# Design review of a nanobody against a Bacteroidota Ryr domain-containing protein

Target sequence: MLNPEETEAQFEQRWWELMNQMRERFGKKPDLNALLLLIGVQELGQGAGPFTKEQKQDLMHIATCRLFSLSGYYEQEFVDEDGWPHYKLIRPVPFSNLKEQERMLKWHMLEYFDAFLREEE

Starting nanobody sequence: ELQLVESGGGLVQAGGSLTVSCAASGFFFGFSTQGWSRQAPGKERELVAYIDYDGDTNYEDTVKGRFTISRDNAKNTLYLQMNSLKPEDTAMYYCARILPGRSNEYYWGQGTQVTVSG

Predicted complex (target, then binder):
Amino acid sequence: MLNPEETEAQFEQRWWELMNQMRERFGKKPDLNALLLLIGVQELGQGAGPFTKEQKQDLMHIATCRLFSLSGYYEQEFVDEDGWPHYKLIRPVPFSNLKEQERMLKWHMLEYFDAFLREEE
Amino acid sequence: ELQLVESGGGLVQAGGSLTVSCAASGFFFGFSTQGWSRQAPGKERELVAYIDYDGDTNYEDTVKGRFTISRDNAKNTLYLQMNSLKPEDTAMYYCARILPGRSNEYYWGQGTQVTVSG
Repeated sequence: MLNPEETEAQFEQRWWELMNQMRERFGKKPDLNALLLLIGVQELGQGAGPFTKEQKQDLMHIATCRLFSLSGYYEQEFVDEDGWPHYKLIRPVPFSNLKEQERMLKWHMLEYFDAFLREEE
Repeated sequence: ELQLVESGGGLVQAGGSLTVSCAASGFFFGFSTQGWSRQAPGKERELVAYIDYDGDTNYEDTVKGRFTISRDNAKNTLYLQMNSLKPEDTAMYYCARILPGRSNEYYWGQGTQVTVSG
């Protein structure tokens, strides 16, 4: 369990609030792949693009590693000479079904964006 | 542990059909490129088919029209449906997770043997 004291209703409220903030900031509610790309672009820190399809896959991978590093599944190993971060898998991320995969991803996104949004205040 | 486990291989007559599958655990499956490679005796491993993060598929020329790759992200499972099989398709088939760009990471399992008899 990611947070055993959080109810499903509390989790869904947090997610709804994040999606509303994203709609206000970007004009529409993003799907999960769009959020991964956004996080990857932010973590790279080299502007909004343009990126090739291969680069977008790399950015989404960076985002996934960064998100799951919050719980110790990945650790940043180095940043290459072009500024791209590289991650090492520390332990397997536990998935058993689509619902758990999406919940884990969403929970890590909530933690990631909570820190980001606090810094804007 | 990161794991890719292939299954469904076997012996089949030329002209027949076979589906191999790959179960994945330990990573988020649906945003990466996944594929199938094969290695025949005495030959180099070759990429047979892949499906990228947005669902676009690609096939090696000798299998186009005969093989179909698909993915079920809910089950973390990748499939290769092989039709009109030929003796030349005989190989060990490996499931792969492919990050060829800056990550340059390739993961594949132990393989499943497909043998096509004439």

The target was a ryanodine receptor Ryr domain-containing protein from Bacteroidota. The site centred on a helix carrying target Lys53, Gln57, Asp58, Met60, His61 and Thr64. The nanobody's CDR2 lay against Lys53, its CDR3 reached toward target Asp80, Asp82 and Trp84, and its CDR1 lay near target Phe95 and Gln101. Numbering is sequential along each chain and follows no antibody scheme.

All structures and outcomes were computed, and none was confirmed by experiment. Each step mutated the working design, meaning the best one so far.

## Glutamine in place of Ile98, tyrosine in place of Glu105

Together, these CDR3 mutations were predicted to hurt binding. Binder Ile98 had made a backbone hydrogen bond to target Gln57, while Glu105 had only grazed target His61. The variant could not be placed reliably, so its contacts offered no explanation, and the pair was dropped.

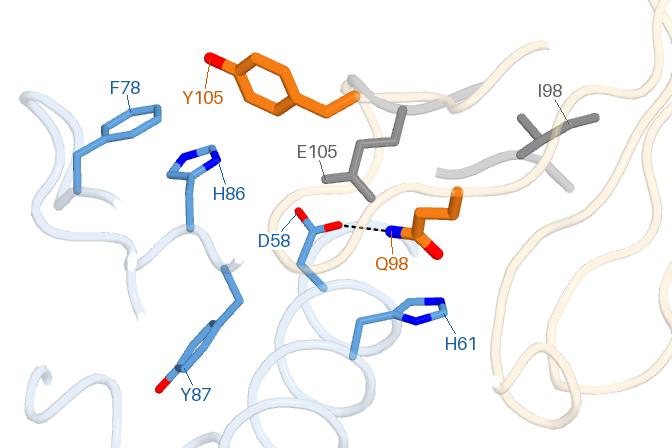
Gln98 and Tyr105 are shown near target Asp58, His61 and His86, with old side chains gray, new ones orange and target residues blue. Throughout, dashed lines are the polar contacts of just the one model drawn; the text goes by what most predictions agree on, which may be fewer bonds.

## Aspartate in place of Tyr53, histidine in place of Arg102

This variant was modelled to engage the target far less strongly than the working design. Binder Tyr53 had rested against target Lys53, Gln57 and Met60, and Arg102 had formed salt bridges with target Asp80 and Asp82. No dependable pose emerged. Lost packing, lost positive charge or both could have been responsible.

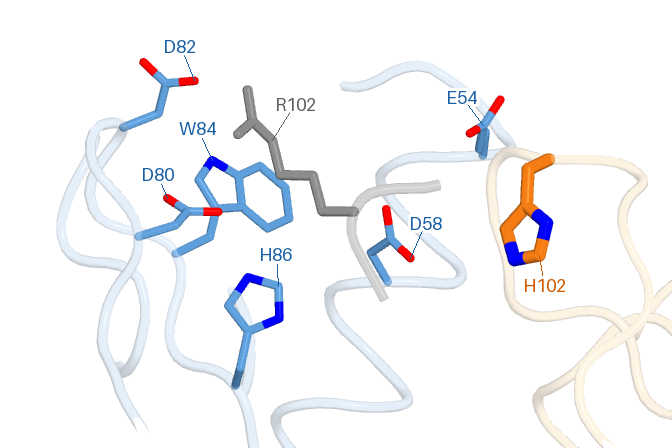
Histidine in place of Arg102 is overlaid on the earlier pose near target Asp80, Asp82 and Trp84.

## Tyrosine in place of Phe31

The predicted binding outlook for this CDR1 mutation was strongly positive, and it was kept. Phenylalanine had merely brushed target Asn33. Tyrosine packed against target Leu36, Met60, His61 and Thr64, hydrogen-bonded to the last two, and made a backbone hydrogen bond to Gln57. Its hydroxyl probably helped seat the ring in a partly polar pocket.

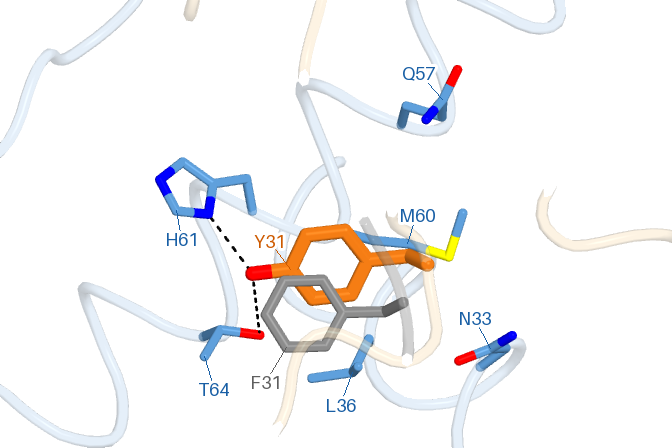
Tyrosine in place of Phe31 is shown with target Leu36, Met60, His61 and Thr64.

## Methionine in place of Tyr53

This CDR2 mutation greatly weakened predicted binding. Tyrosine had covered target Lys53, Gln57 and Met60, whereas the methionine variant had no reliable placement. A flexible hydrophobic chain apparently could not stand in for the broad ring.

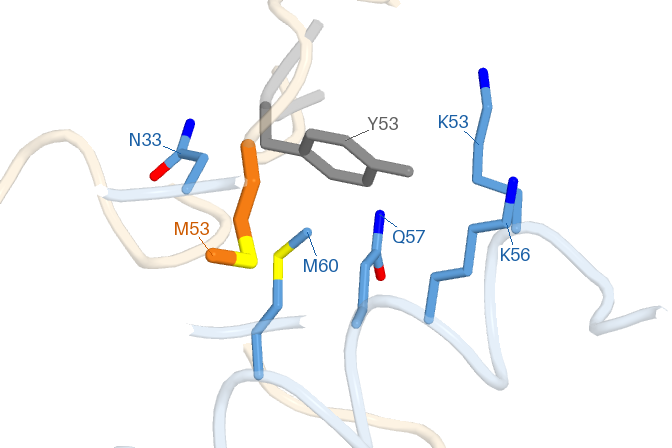
Methionine in place of Tyr53 is shown with target Lys53, Gln57 and Met60.

## Arginine in place of Tyr31

With arginine introduced, computed affinity fell sharply, and the pose became uncertain. Tyrosine had combined packing with hydrogen bonding. Arginine can also donate hydrogen bonds, but its charge was probably ill suited to the space beside target Leu36 and Met60.

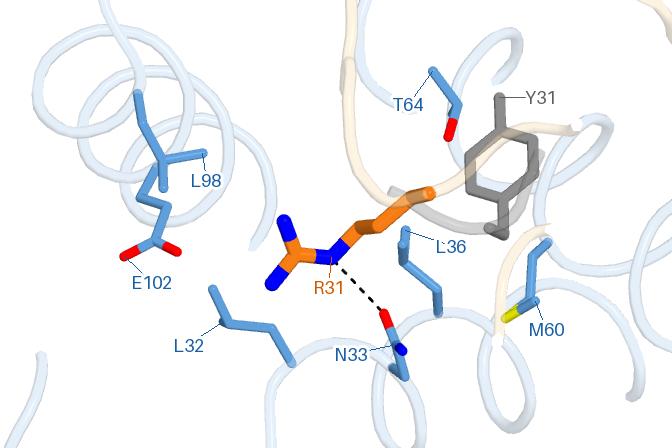
Arginine in place of Tyr31 is shown with target Leu36, Met60 and Thr64.

## Histidine in place of Phe27, glycine in place of Phe29

These CDR1 mutations severely compromised expected affinity. Binder Phe27 had packed against target Phe95, and Phe29 against target His61. Histidine made only glancing contacts, and glycine no lasting ones. The binder also shifted, suggesting that one or both rings had braced the loop.

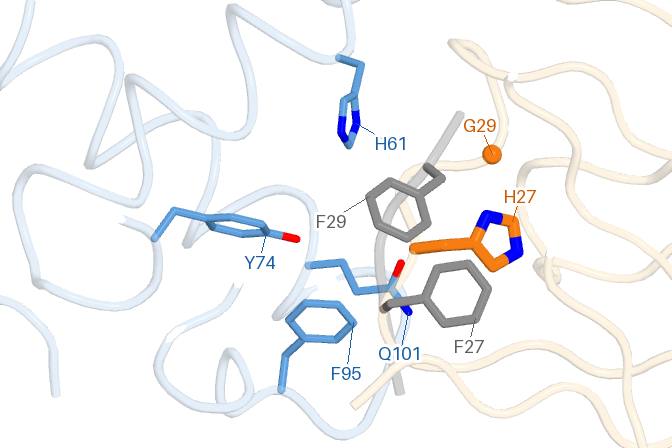
His27 and Gly29 are shown with target His61, Phe95 and Gln101.

## Alanine in place of Gly30, lysine in place of Arg102

This pair hurt modelled binding. Binder Lys102 kept arginine's contacts with target Asp58, Asp82 and Trp84 but lost the salt bridge to Asp80, perhaps because an amine spans two carboxylates less easily. In CDR1, Ala30 made no steady contact, and Phe28 and Tyr31 each lost a hydrogen bond, so either mutation could have contributed.

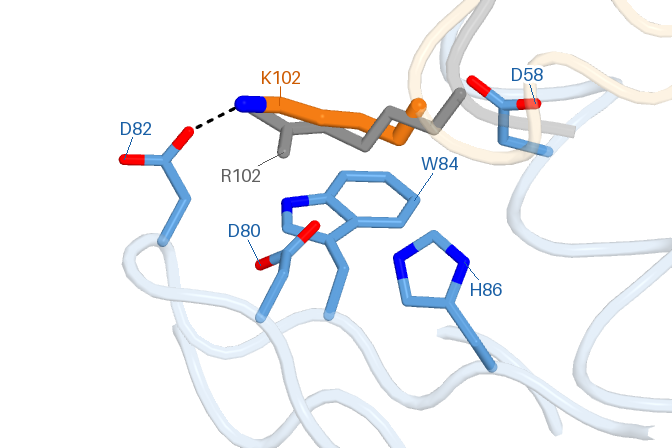
Lysine in place of Arg102 is shown with target Asp80, Asp82 and Trp84.

## Serine in place of Pro100

This CDR3 variant was predicted to engage the target more strongly, and it became the working design. Proline had skimmed the helix, whereas serine hydrogen-bonded to target Asp58 and packed against His61. Binder Leu99 and Gly101 gained backbone hydrogen bonds to the helix, suggesting that the loop settled better without proline's constraint. The gain came although binder Tyr31 lost its bonds to target Gln57 and Thr64.

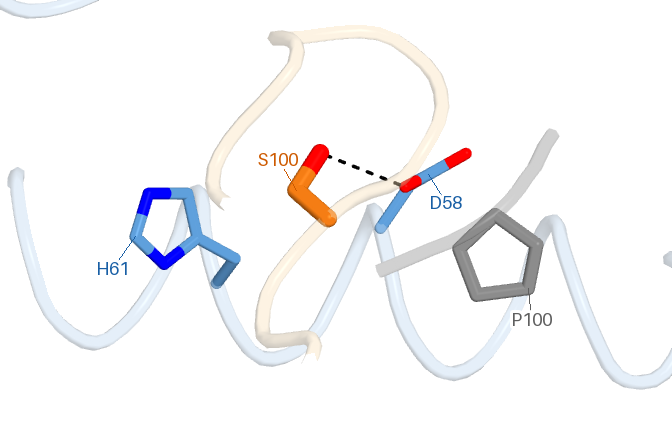
Serine in place of Pro100 is shown with target Asp58 and His61, with the old binder overlaid on the new pose.

## Proline in place of Thr33

The computed binding outlook was strongly negative. This CDR1 threonine had hydrogen-bonded to target Gln57, which proline only rested against. Binder Tyr31 also lost its hold on target His61. Proline donates no hydrogen bond and may have distorted the loop.

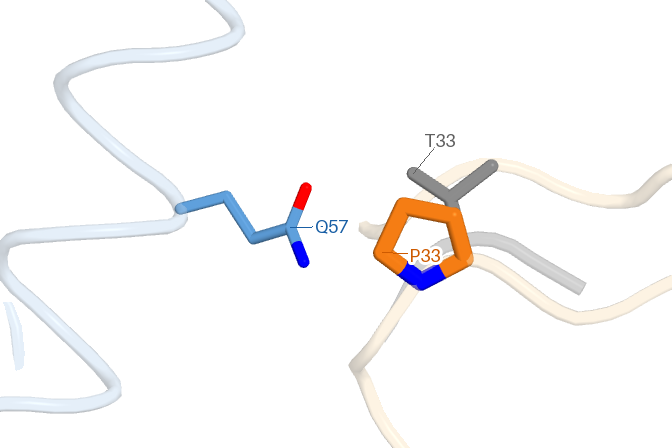
Proline in place of Thr33 is shown with target Gln57.

## Asparagine in place of Ser100, isoleucine in place of Ser103

These CDR3 mutations markedly weakened predicted binding. Asn100 reached target Asp82 and Trp84, while Ile103 lost serine's hydrogen bond to target His86. The binder moved, and its Tyr31 came away from target His61. The added bulk may have won new contacts at the expense of more useful ones.

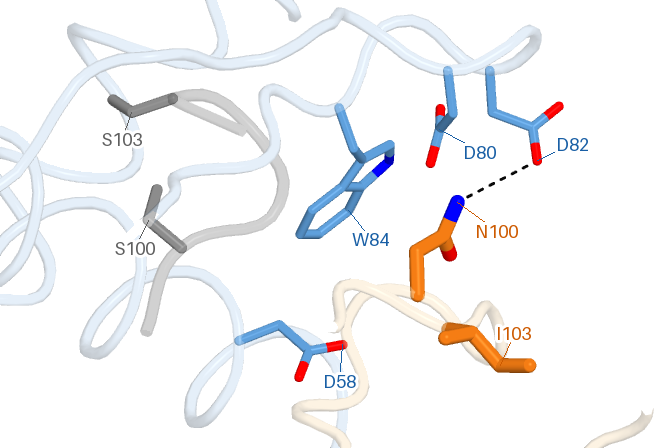
Asn100 and Ile103 are shown with target Asp58, Asp82 and Trp84, with the old binder overlaid on the new pose.

## Isoleucine in place of Tyr31

With isoleucine introduced, expected affinity fell. It packed against target Leu36 and Met60 but lacked tyrosine's contacts with His61 and Thor64, including the hydrogen bond to His61. It seemed to satisfy only the nonpolar side of the pocket.

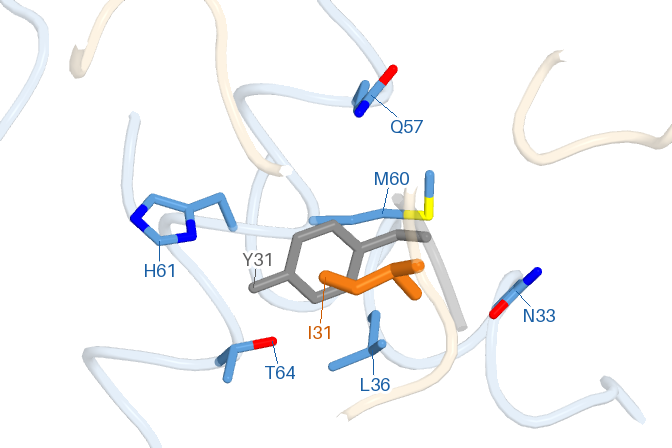
Isoleucine in place of Tyr31 is shown with target Leu36, Met60 and His61.

## Threonine in place of Tyr53

This mutation badly compromised computed affinity and left no trustworthy pose. Threonine retained a hydroxyl but was probably too short to span target Lys53, Gln57 and Met60. As with aspartate and methionine here, the aromatic ring was missing.

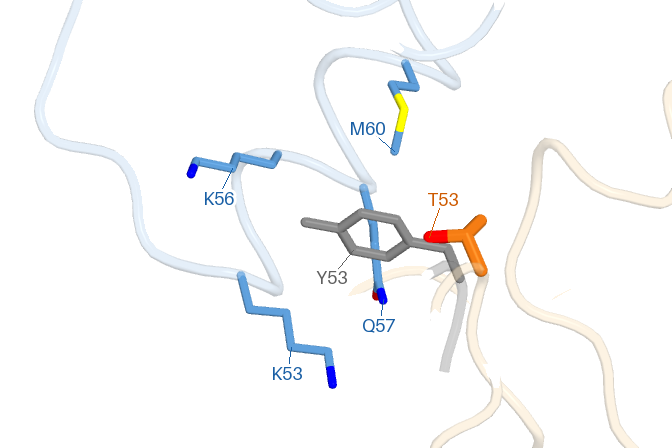
Threonine in place of Tyr53 is shown with target Lys53, Gln57 and Met60.

## Alanine in place of both Ser32 and Ser103

The two alanines helped predicted binding and were carried forward. Binder position 32 touched target Gln57 lightly before and after, while position 103 gave up its hydrogen bond to target His86. Binder Tyr31 regained a backbone hydrogen bond to target Gln57 as binder Leu99 lost one. These exchanges did not clearly explain the gain, and neither mutation was tested alone.

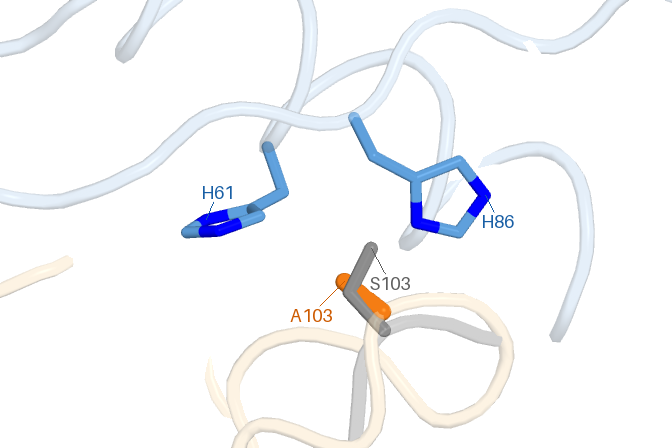
Alanine in place of Ser103 is shown with target His61 and His86.

## Glycine in place of Asp54, isoleucine in place of Leu99

This variant was modelled to engage the target about as strongly as the working design and was not adopted. Binder Ile99 packed against target His61 as leucine had. Glycine removed a salt bridge to target Lys53, a loss perhaps cushioned by binder Asp52 and Asp56, which paired with the same lysine.

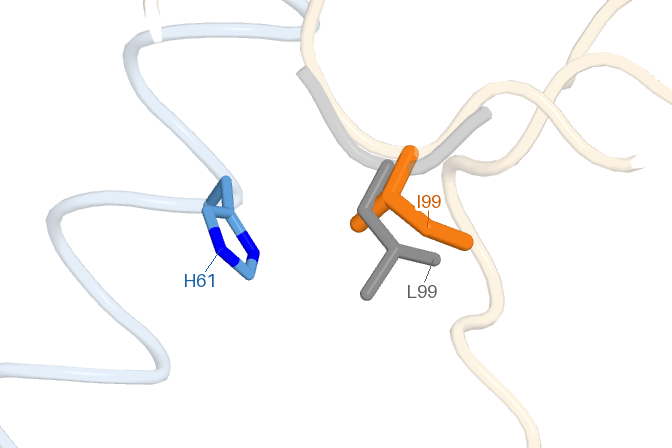
Isoleucine in place of Leu99 is shown with target His61.

## Isoleucine in place of Tyr31, alongside Ala32 and Ala103

In the updated working design, this mutation again weakened predicted binding. Isoleucine kept the backbone bond to target Gln57 and packed against Met60 and His61, but lost Leu36, Thor64 and the hydrogen bond to His61. Both isoleucine steps thus suggested that tyrosine's reach and hydroxyl mattered.

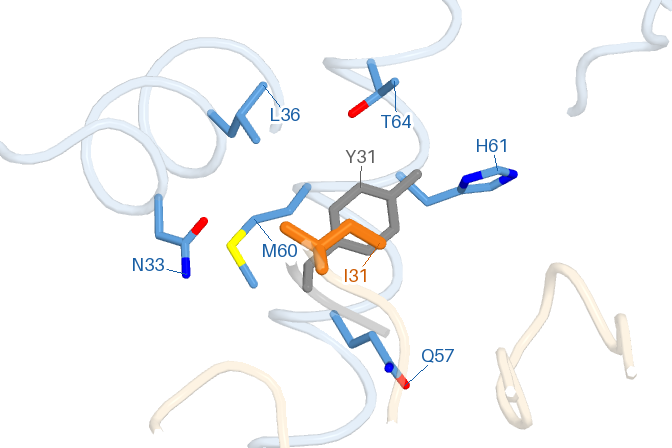
Isoleucine in place of Tyr31 is shown with target Gln57, Met60, His61 and Thor64.

## Tyrosine in place of Glu105

With this CDR3 mutation introduced alone, computed affinity fell steeply. Glutamate had by then packed against target His61, and the variant could not be positioned with confidence. As in the earlier pairing with binder Gln98, added bulk or lost charge may have mattered, but the contacts did not settle it.

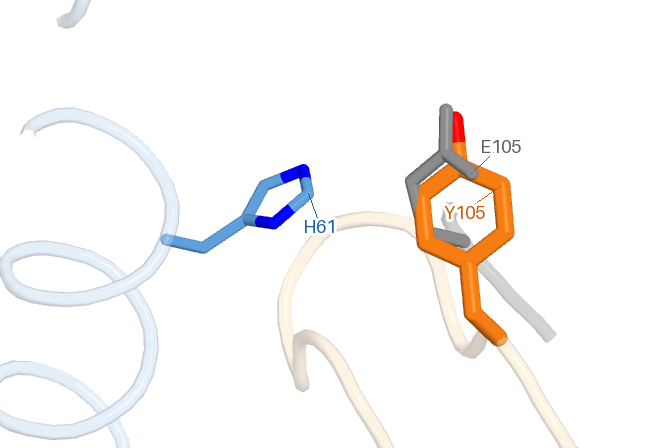
Tyrosine in place of Glu105 is shown with target His61.

## The design with Tyr31, Ala32, Ser100 and Ala103

Best sequence overall: ELQLVESGGGLVQAGGSLTVSCAASGFFFGYATQGWSRQAPGKERELVAYIDYDGDTNYEDTVKGRFTISRDNAKNTLYLQMNSLKPEDTAMYYCARILSGRANEYYWGQGTQVTVSG

This design carried tyrosine in place of Phe31, serine in place of Pro100, and alanine in place of both Ser32 and Ser103. Its interface was modelled with confidence, and its predicted binding was far better than that of the starting nanobody.

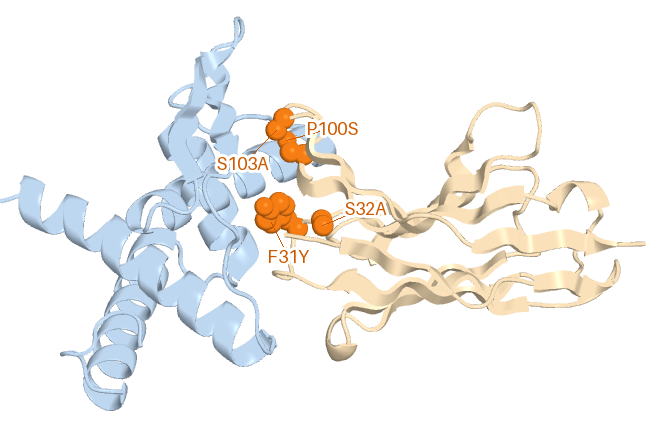
The final complex is shown with the target pale blue, the binder pale orange and the mutated side chains as orange spheres.

The predictions favored a binder that held the central helix with all three loops. In CDR1, that meant tyrosine at 31 against target Met60 and His61, threonine at 33 bonded to target Gln57, and the phenylalanine pair at 27 and 29. In CDR2, it meant tyrosine at 53, with aspartates around target Lys53. In CDR3, it meant a small polar serine at 100 facing target Asp58, glutamate at 105, and probably arginine at 102 bridging target Asp80 and Asp82, though that arginine was never changed alone. Alanines at binder positions 32 and 103 were favored as a pair.

The predictions argued against nonaromatic replacements at binder positions 31 and 53, proline at 33, tyrosine at 105, and larger side chains at 100 and 103 together.